The starting design is a nanobody that sets all three CDR loops against a Gfo/Idh/MocA family oxidoreductase from Cyanophyceae.

Target: MSVGYSTAITGRNQLDPIPVGVIGVGNMGQHHTRVLSMLKDVELVGVADVNVERGLDTASKYRVRFFEDYRDLLPLVDAVCIAVPTRLHYPVGMACLQAGVHVLIEKPIAASISEAELLVNAAADYQRILQVGHIERFN

Starting binder: QVQLVESGGGLVQAGGSLRLSCAASGILAAFGILAWYRQDPGKQRALVARIRKSGSTNYDDSVKGRFTISRDNAKNTVHLQMNSLKPEDTAVYYCNARDTVLRTEYWGQGTQVTVSS

Folding the sequences together gives this model.
């Protein structure tokens, strides 16, 4: 009787799509959501926003999940785009990096130089990407 | 740097069960895909099972319904519960961790599973 091998290496010979989320779906966050929804190497899992109406509206438009608390999105994704107001870049960015999630964050990276330095150091410590600017860097 | 160490292999009779464990020196929660592969002598490693952060799983057809992969991010481990073992499951089993964004992989040293008839 021959020993059967599985030579089908699902996902290893083809890159699995990267599960991503968007945190903050104001004007820039909706732009990022649209771009991410069009990338074939990306699986847009959901969007998060404390504004329930705006978040649900965006999630419905792109047929993705809505999360009022972005912390519920983090276990489901490998990367996020952060488009919350600048004053929240540090606490949200830090939480994402601490959760082992790669981060694309809108400029400026943080509200102060010291917060920016802490985010950069955390990204290095957790071996995660912290990228400022365009989301096509995830592709 | 991440080091992966497998345990739980051994000799078992057909129809028996084994539970493989993989412990990591780094944060397994950071890896988008955790997986088990197996390799017969002289052959390429073949995917057995994988699990994403979301808990979503994929299995090779030959093990569906018999094997279960799970991840425990709090304990920094990934497991493979192997039930209804067959002699054809005899192989070296490897733990694998993959970052989907960085496209980096880490492998364990492997653990031997031998299923006697």
């Amino acid at each position: 009787m021959s020993v059967g091998y599985s030579t089908a290496i699902t996902g290893r010979n083809q890159l699995d799509p990267i599960p991503v989320g968007v945190i903050g779906v104001g004007n820039m966050g909706q732009h990022h959501t649209r771009v991410l929804s069009m990338l074939k190497d990306v699986e847009l899992v959901g969007v998060a926003d404390v504004n329930v109406e705006r978040g649900l509206d965006t999630a419905s438009k792109y047929r993705v999940r809505f999360f009022e608390d972005y912390r519920d999105l983090l276990p489901l994704v490998d990367a996020v785009c952060i488009a919350v107001p600048t004053r929240l870049h540090y606490p949200v960015g830090m939480a994402c990096l601490q959760a082992g999630v790669h981060v694309l964050i809108e400029k400026p990276i943080a509200a102060s130089i010291s917060e920016a330095e802490l985010l950069v150091n955390a990204a290095a410590d957790y071996q995660r990407i912290l990228q400022v600017g365009h989301i096509e860097r995830f592709n | 740097q991440v080091q992966l160490v497998e345990s739980g292999g051994g000799l078992v009779q057909a129809g028996g069960s084994l539970r493989l464990s993989c412990a990591a020196s780094g944060i397994l929660a950071a890896f988008g895909i955790l997986a088990w592969y197996r390799q017969d002598p002289g052959k390429q490693r073949a995917l057995v099972a994988r699990i994403r952060k979301s808990g979503s799983t994929n299995y090779d057809d030959s093990v569906k319904g018999r094997f279960t992969i799970s991840r425990d991010n709090a304990k920094n481990t990934v497991h493979l519960q192997m039930n209804s073992l067959k002699p054809e499951d005899t192989a070296v089993y490897y733990c694998n961790a993959r970052d989907t964004v960085l496209r980096t992989e880490y492998w364990g040293q492997g653990t031997q599973v031998t299923v006697s008839s």

Each chain is numbered sequentially, without an antibody scheme. Binder Arg50, Arg52 and Arg98 form salt bridges with target Asp16, while binder Asp99 pairs with target Arg128. Binder Val101 and Leu102 rest against strands carrying target Ile18, His102 and Ile129. All structures and binding effects here are model predictions, and experiments might show otherwise.

Each trial alters the parent, the best design so far. Substitutions are always in the binder.

## Trial 1

Q: Is histidine in place of Ser54 harmful or helpful?

A: Neither, the prediction suggests, so the parent stays. In CDR2, serine only grazes target Pro75 and Leu76, whereas histidine lies against target Pro19 and Leu76. The added contact brings no evident benefit.

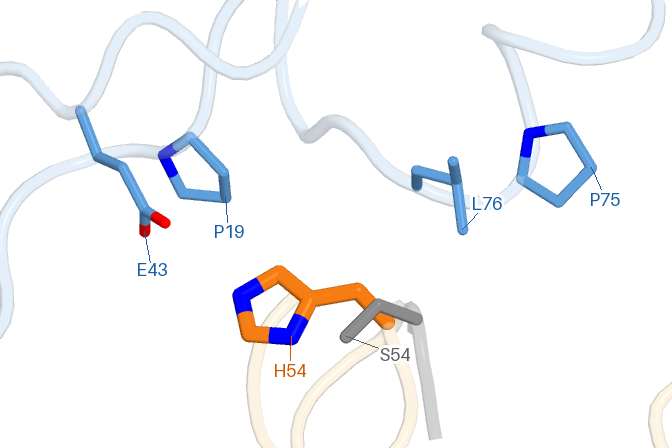
Histidine (orange) in place of Ser54 (gray), with target Pro19, Glu43, Pro75 and Leu76 (blue). Each close-up shows one of several predicted models, with close polar atoms joined by dashes; the description keeps to bonds found in a majority of the models.

## Trial 2

Q: Does asparagine in place of Ala30 help or hurt?

A: It helps predicted binding and is carried forward. This CDR1 residue keeps its backbone hydrogen bond to target Arg128. The longer, polar side chain also leans on that arginine and hydrogen-bonds to the backbone of target Tyr126, plausibly explaining the gain.

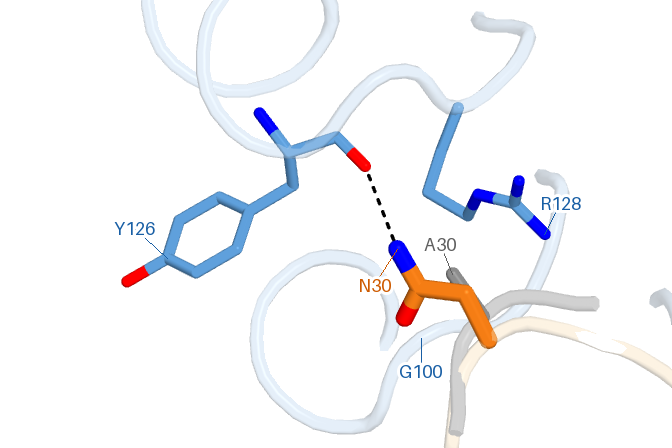
Asparagine in place of Ala30, with target Gly100, Tyr126 and Arg128.

## Trial 3

Q: If the binder carried aspartate in place of Asn58, would binding strengthen?

A: No, it is expected to stay about the same, and the parent stands. Neither side chain makes steady contact with the target from this CDR2 position.

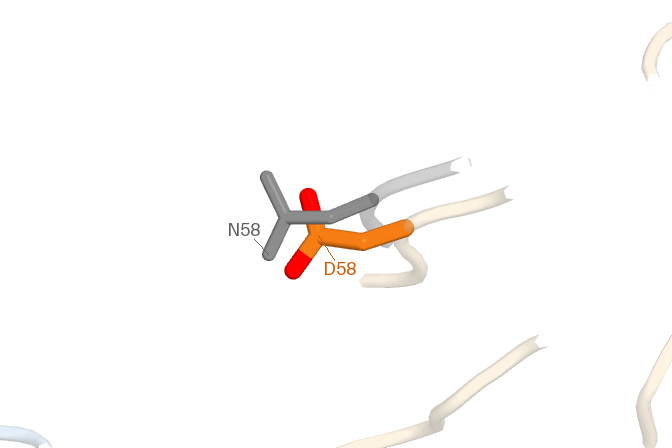
Aspartate in place of Asn58, with no target residue close enough to draw.

## Trial 4

Q: Is isoleucine in place of Val101 harmful or helpful?

A: Harmful, by prediction, so valine stays in CDR3. Both residues nestle against target Ile18 and His102, but the binder shifts. The extra methylene may crowd a site that valine already fills.

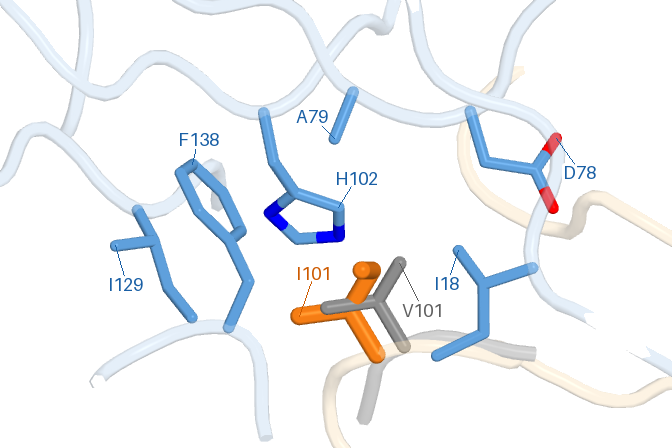
Isoleucine in place of Val101, with target Ile18, Ala79, His102 and Ile129.

## Trial 5

Q: Do arginine in place of Ile33, glutamine in place of Arg50, glutamate in place of Asp99 and phenylalanine in place of Leu102 help or hurt?

A: They hurt predicted binding badly and are dropped. In the parent, the first two positions contact target Asp16, and the others target His102, Arg128 and Ile129. The variant cannot be placed reliably, and no single substitution can be blamed.

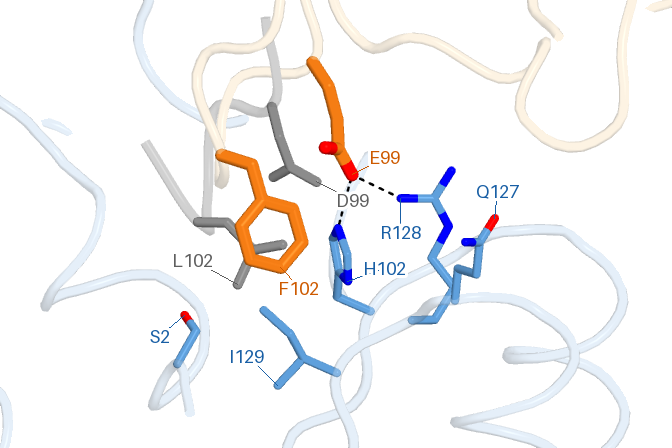
Phenylalanine and glutamate in place of Leu102 and Asp99, with target His102, Arg128 and Ile129.

## Trial 6

Q: With lysine in place of Arg50, would binding get stronger?

A: Yes, it is predicted to strengthen, and this becomes the parent. Both residues form a salt bridge from CDR2 to target Asp16, so the contacts do not explain the gain. Lysine's smaller charged tip may fit more easily beside binder Arg52 and Arg98.

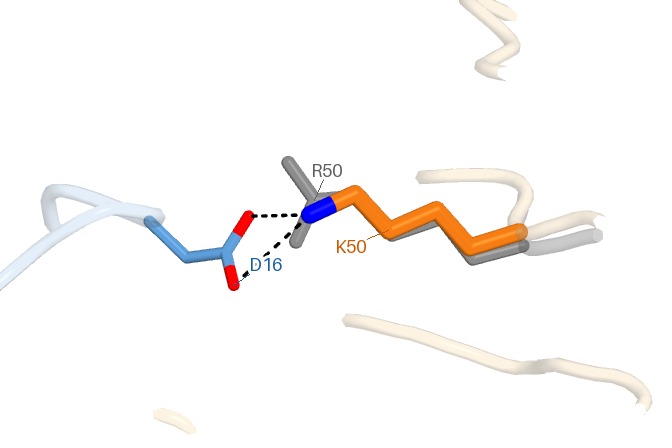
Lysine in place of Arg50, with target Asp16.

## Trial 7

Q: Is tryptophan in place of Leu102 harmful or helpful?

A: Harmful in the model, so leucine remains. Tryptophan keeps this CDR3 position against target His102 and Ile129 and adds a hydrogen bond to the backbone of target Gln127. Accommodating the bulky ring may cost more than that bond returns.

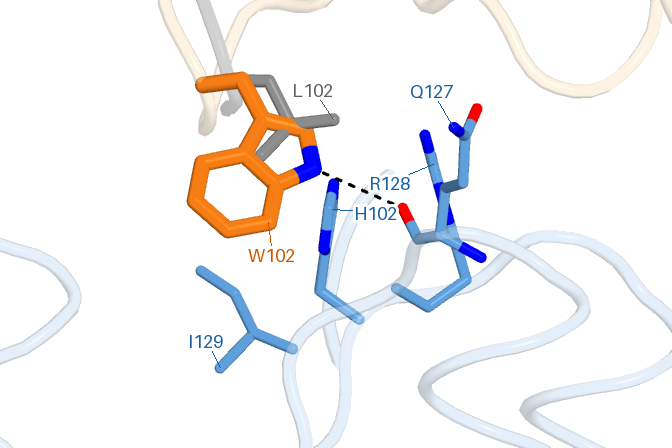
Tryptophan in place of Leu102, with target His102, Gln127, Arg128 and Ile129.

## Trial 8

Q: Does arginine in place of Thr100 help or hurt?

A: Neither, as computed, and threonine stays. Its hydrogen bond from CDR3 to target Asp78 becomes a salt bridge, and arginine also reaches target Pro19 and the Pro17 backbone. However, binder Arg98 loses its bridge to target Asp16, perhaps cancelling the gains.

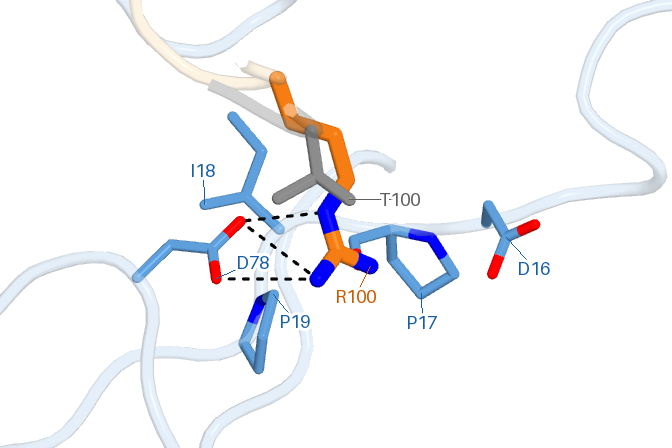
Arginine in place of Thr100, with target Asp16, Pro17, Pro19 and Asp78.

## Trial 9

Q: If the binder carried asparagine in place of Lys50, tyrosine in place of Thr100, asparagine in place of Thr104 and threonine in place of Glu105, would binding strengthen?

A: No, predicted binding weakens greatly, and the parent stands. No dependable arrangement emerges. The set removes side chains that bond to target Asp16 and Asp78, a possible cause, though the individual effects cannot be separated.

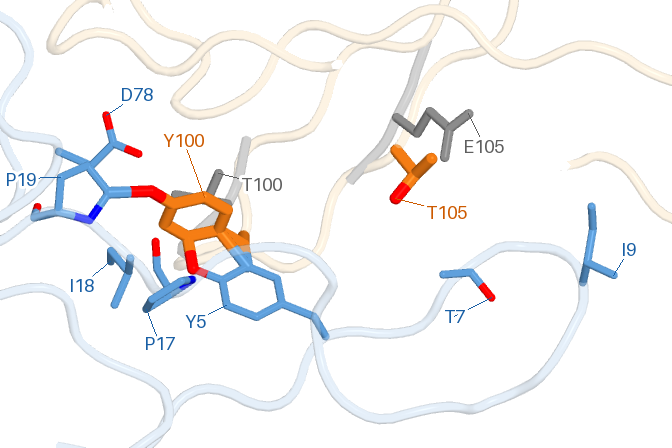
Tyrosine and threonine in place of Thr100 and Glu105, with target Tyr5, Ile9, Pro19 and Asp78.

## Trial 10

Q: Are isoleucine in place of Arg52, threonine in place of Arg98, alanine in place of Val101 and glutamate in place of Tyr106 harmful or helpful?

A: Very harmful, by prediction, and none is kept. Where this variant sits is uncertain. Losing both arginines' bridges to target Asp16, along with valine's bulk against target Ile18 and His102, may undermine the interface.

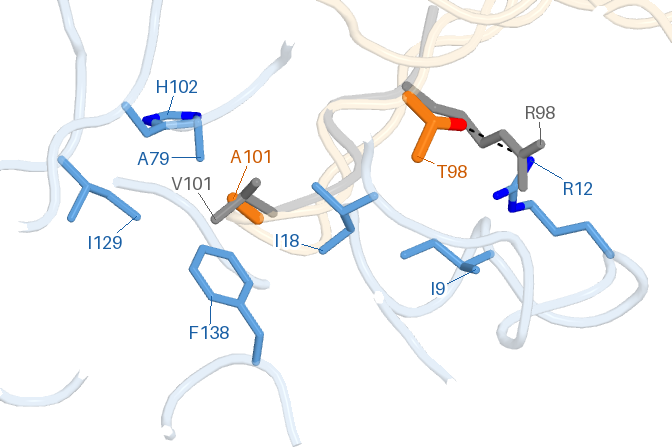
Alanine and threonine in place of Val101 and Arg98, with target Arg12, Ile18 and His102.

## Trial 11

Q: Does serine in place of Asp99 help or hurt?

A: It hurts modelled binding severely and is discarded. From CDR3, aspartate hydrogen-bonds to target His102 and forms a salt bridge with target Arg128. Short, neutral serine merely brushes the histidine, suggesting that the carboxylate is an anchor.

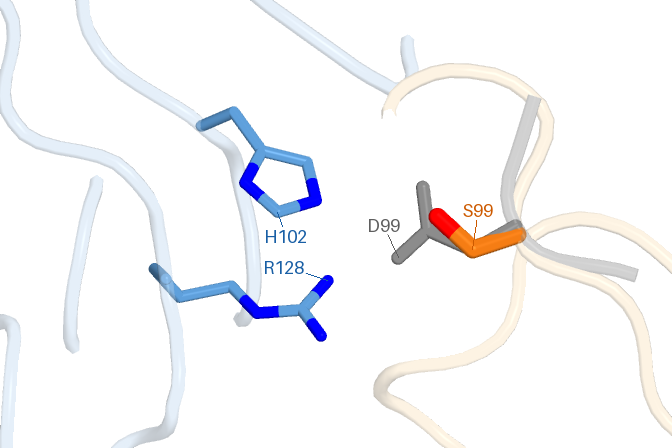
Serine in place of Asp99, with target His102 and Arg128.

## Trial 12

Q: Would serine in place of Thr100 make binding stronger?

A: No, it is expected to weaken instead, so threonine remains. Serine retains a hydroxyl but loses the hydrogen bond to target Asp78, only skimming that residue and target Ile18. Threonine's methyl group may help orient its hydroxyl.

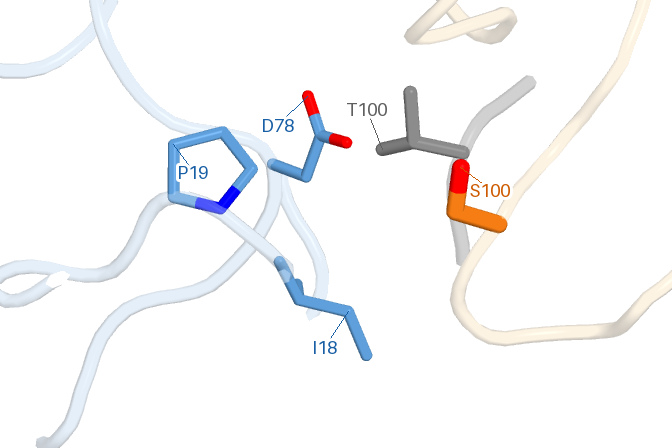
Serine in place of Thr100, with target Ile18, Pro19 and Asp78.

## Trial 13

Q: Is isoleucine in place of Thr104 harmful or helpful?

A: Very harmful, as modelled, and it is dropped. Neither residue steadily contacts the target, so the effect may be indirect, through the shape of CDR3. The binder shifts, gaining some contacts but losing hydrogen bonds from its Asn30 and Lys53 to target Arg128 and Gly100, respectively.

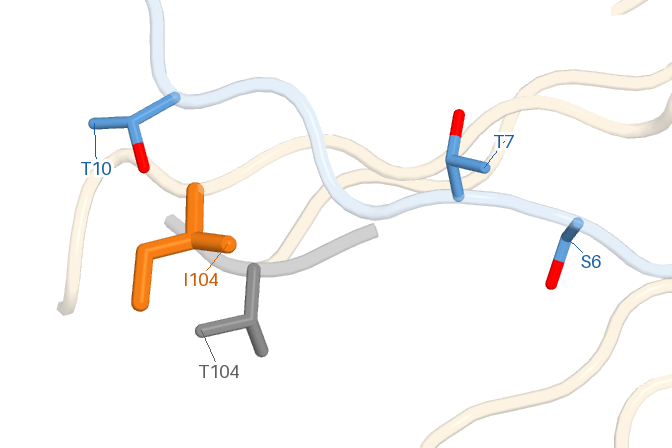
Isoleucine in place of Thr104, with target Ser6, Thr7 and Thr10.

## Trial 14

Q: Do proline in place of Lys50, phenylalanine in place of Lys53 and isoleucine in place of both Leu102 and Thr104 help or hurt?

A: They hurt computed binding greatly, and the parent stays. Proline gives up the bridge to target Asp16, and binder Ile102 loses target Ile129. Phenylalanine trades a hydrogen bond for packing against target Ala99, Gly100 and Tyr126. Binder Ile104 is already damaging alone, so the others' share is unclear.

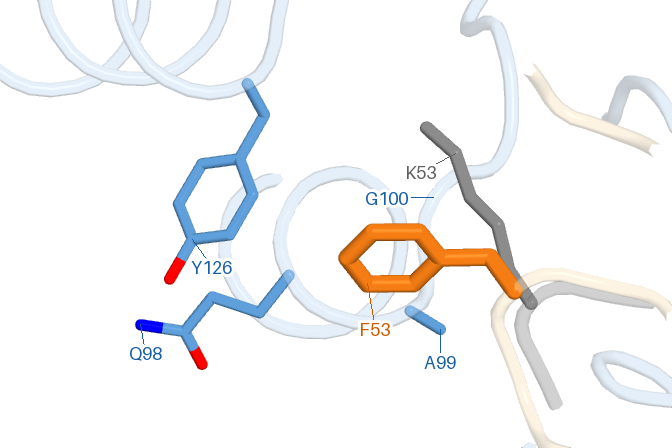
Phenylalanine in place of Lys53, the old binder overlaid on the new pose, with target Ala99, Gly100 and Tyr126.

## Trial 15

Q: If the binder carried phenylalanine in place of Ser54, would binding strengthen?

A: No, predicted binding falls sharply, so serine stays. Both residues lie against target Leu76, and the contacts leave the loss unexplained. Histidine is tolerated here in an earlier parent, so a ring alone seems an insufficient reason.

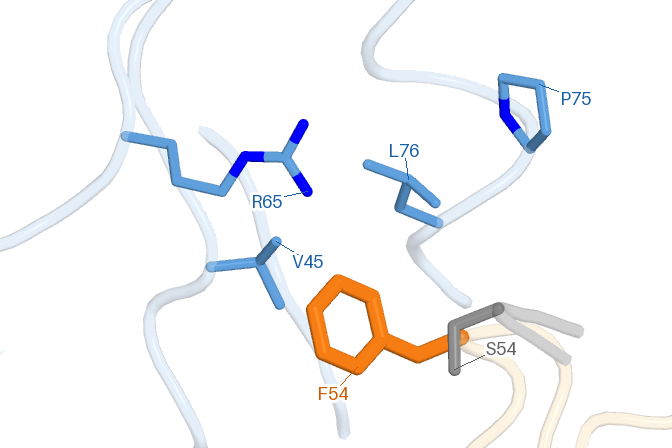
Phenylalanine in place of Ser54, with target Val45, Arg65, Pro75 and Leu76.

## Trial 16

Q: Are valine in place of Leu34, arginine in place of Ser56, lysine in place of Arg103 and asparagine in place of Tyr106 harmful or helpful?

A: Helpful, the prediction suggests, and all are kept. In CDR2, Arg56 forms a salt bridge with target Glu43, where serine has no steady partner. The other new residues make no lasting target contact, while binder Asn30 engages target Tyr126 and Arg128 more fully. The bridge may contribute, but no trial isolates it.

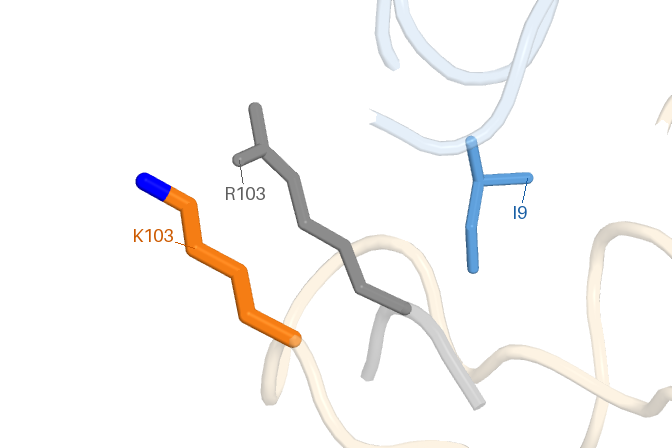
Lysine in place of Arg103, with target Ile9.

## What the target favors

Trial 16 gives the best design, predicted to bind far better than the start, with a confidently modelled interface. It carries Asn30, Val34, Lys50, Arg56, Lys103 and Asn106.

Final binder: QVQLVESGGGLVQAGGSLRLSCAASGILANFGIVAWYRQDPGKQRALVAKIRKSGRTNYDDSVKGRFTISRDNAKNTVHLQMNSLKPEDTAVYYCNARDTVLKTENWGQGTQVTVSS

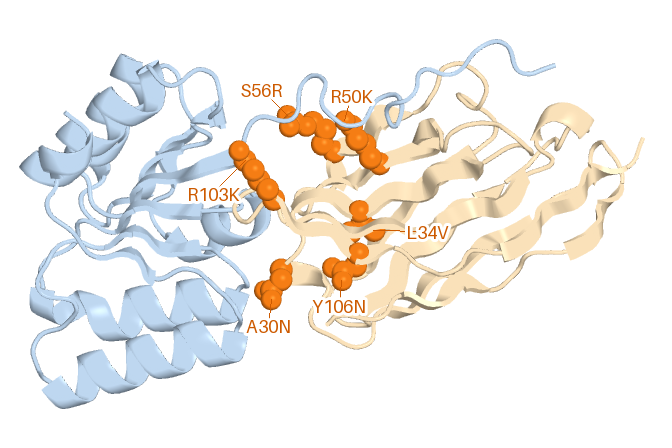
The whole final complex, target pale blue and binder pale orange, with side chains that differ from the start as orange spheres.

The predictions favor positive side chains around target Asp16, with lysine at binder position 50 beside Arg52 and Arg98. In CDR3, they favor Asp99 facing target His102 and Arg128, Thr100 bonding to target Asp78, and moderately sized aliphatic residues, Val101 and Leu102, against the target's strands. Binder Asn30 suits target Tyr126 and Arg128, and binder Arg56 may add support at target Glu43.

In the binder, they disfavor serine at 99 or 100, extra bulk at 101 or 102, phenylalanine at 54, isoleucine at 104, and combined substitutions that strip charged partners from target Asp16.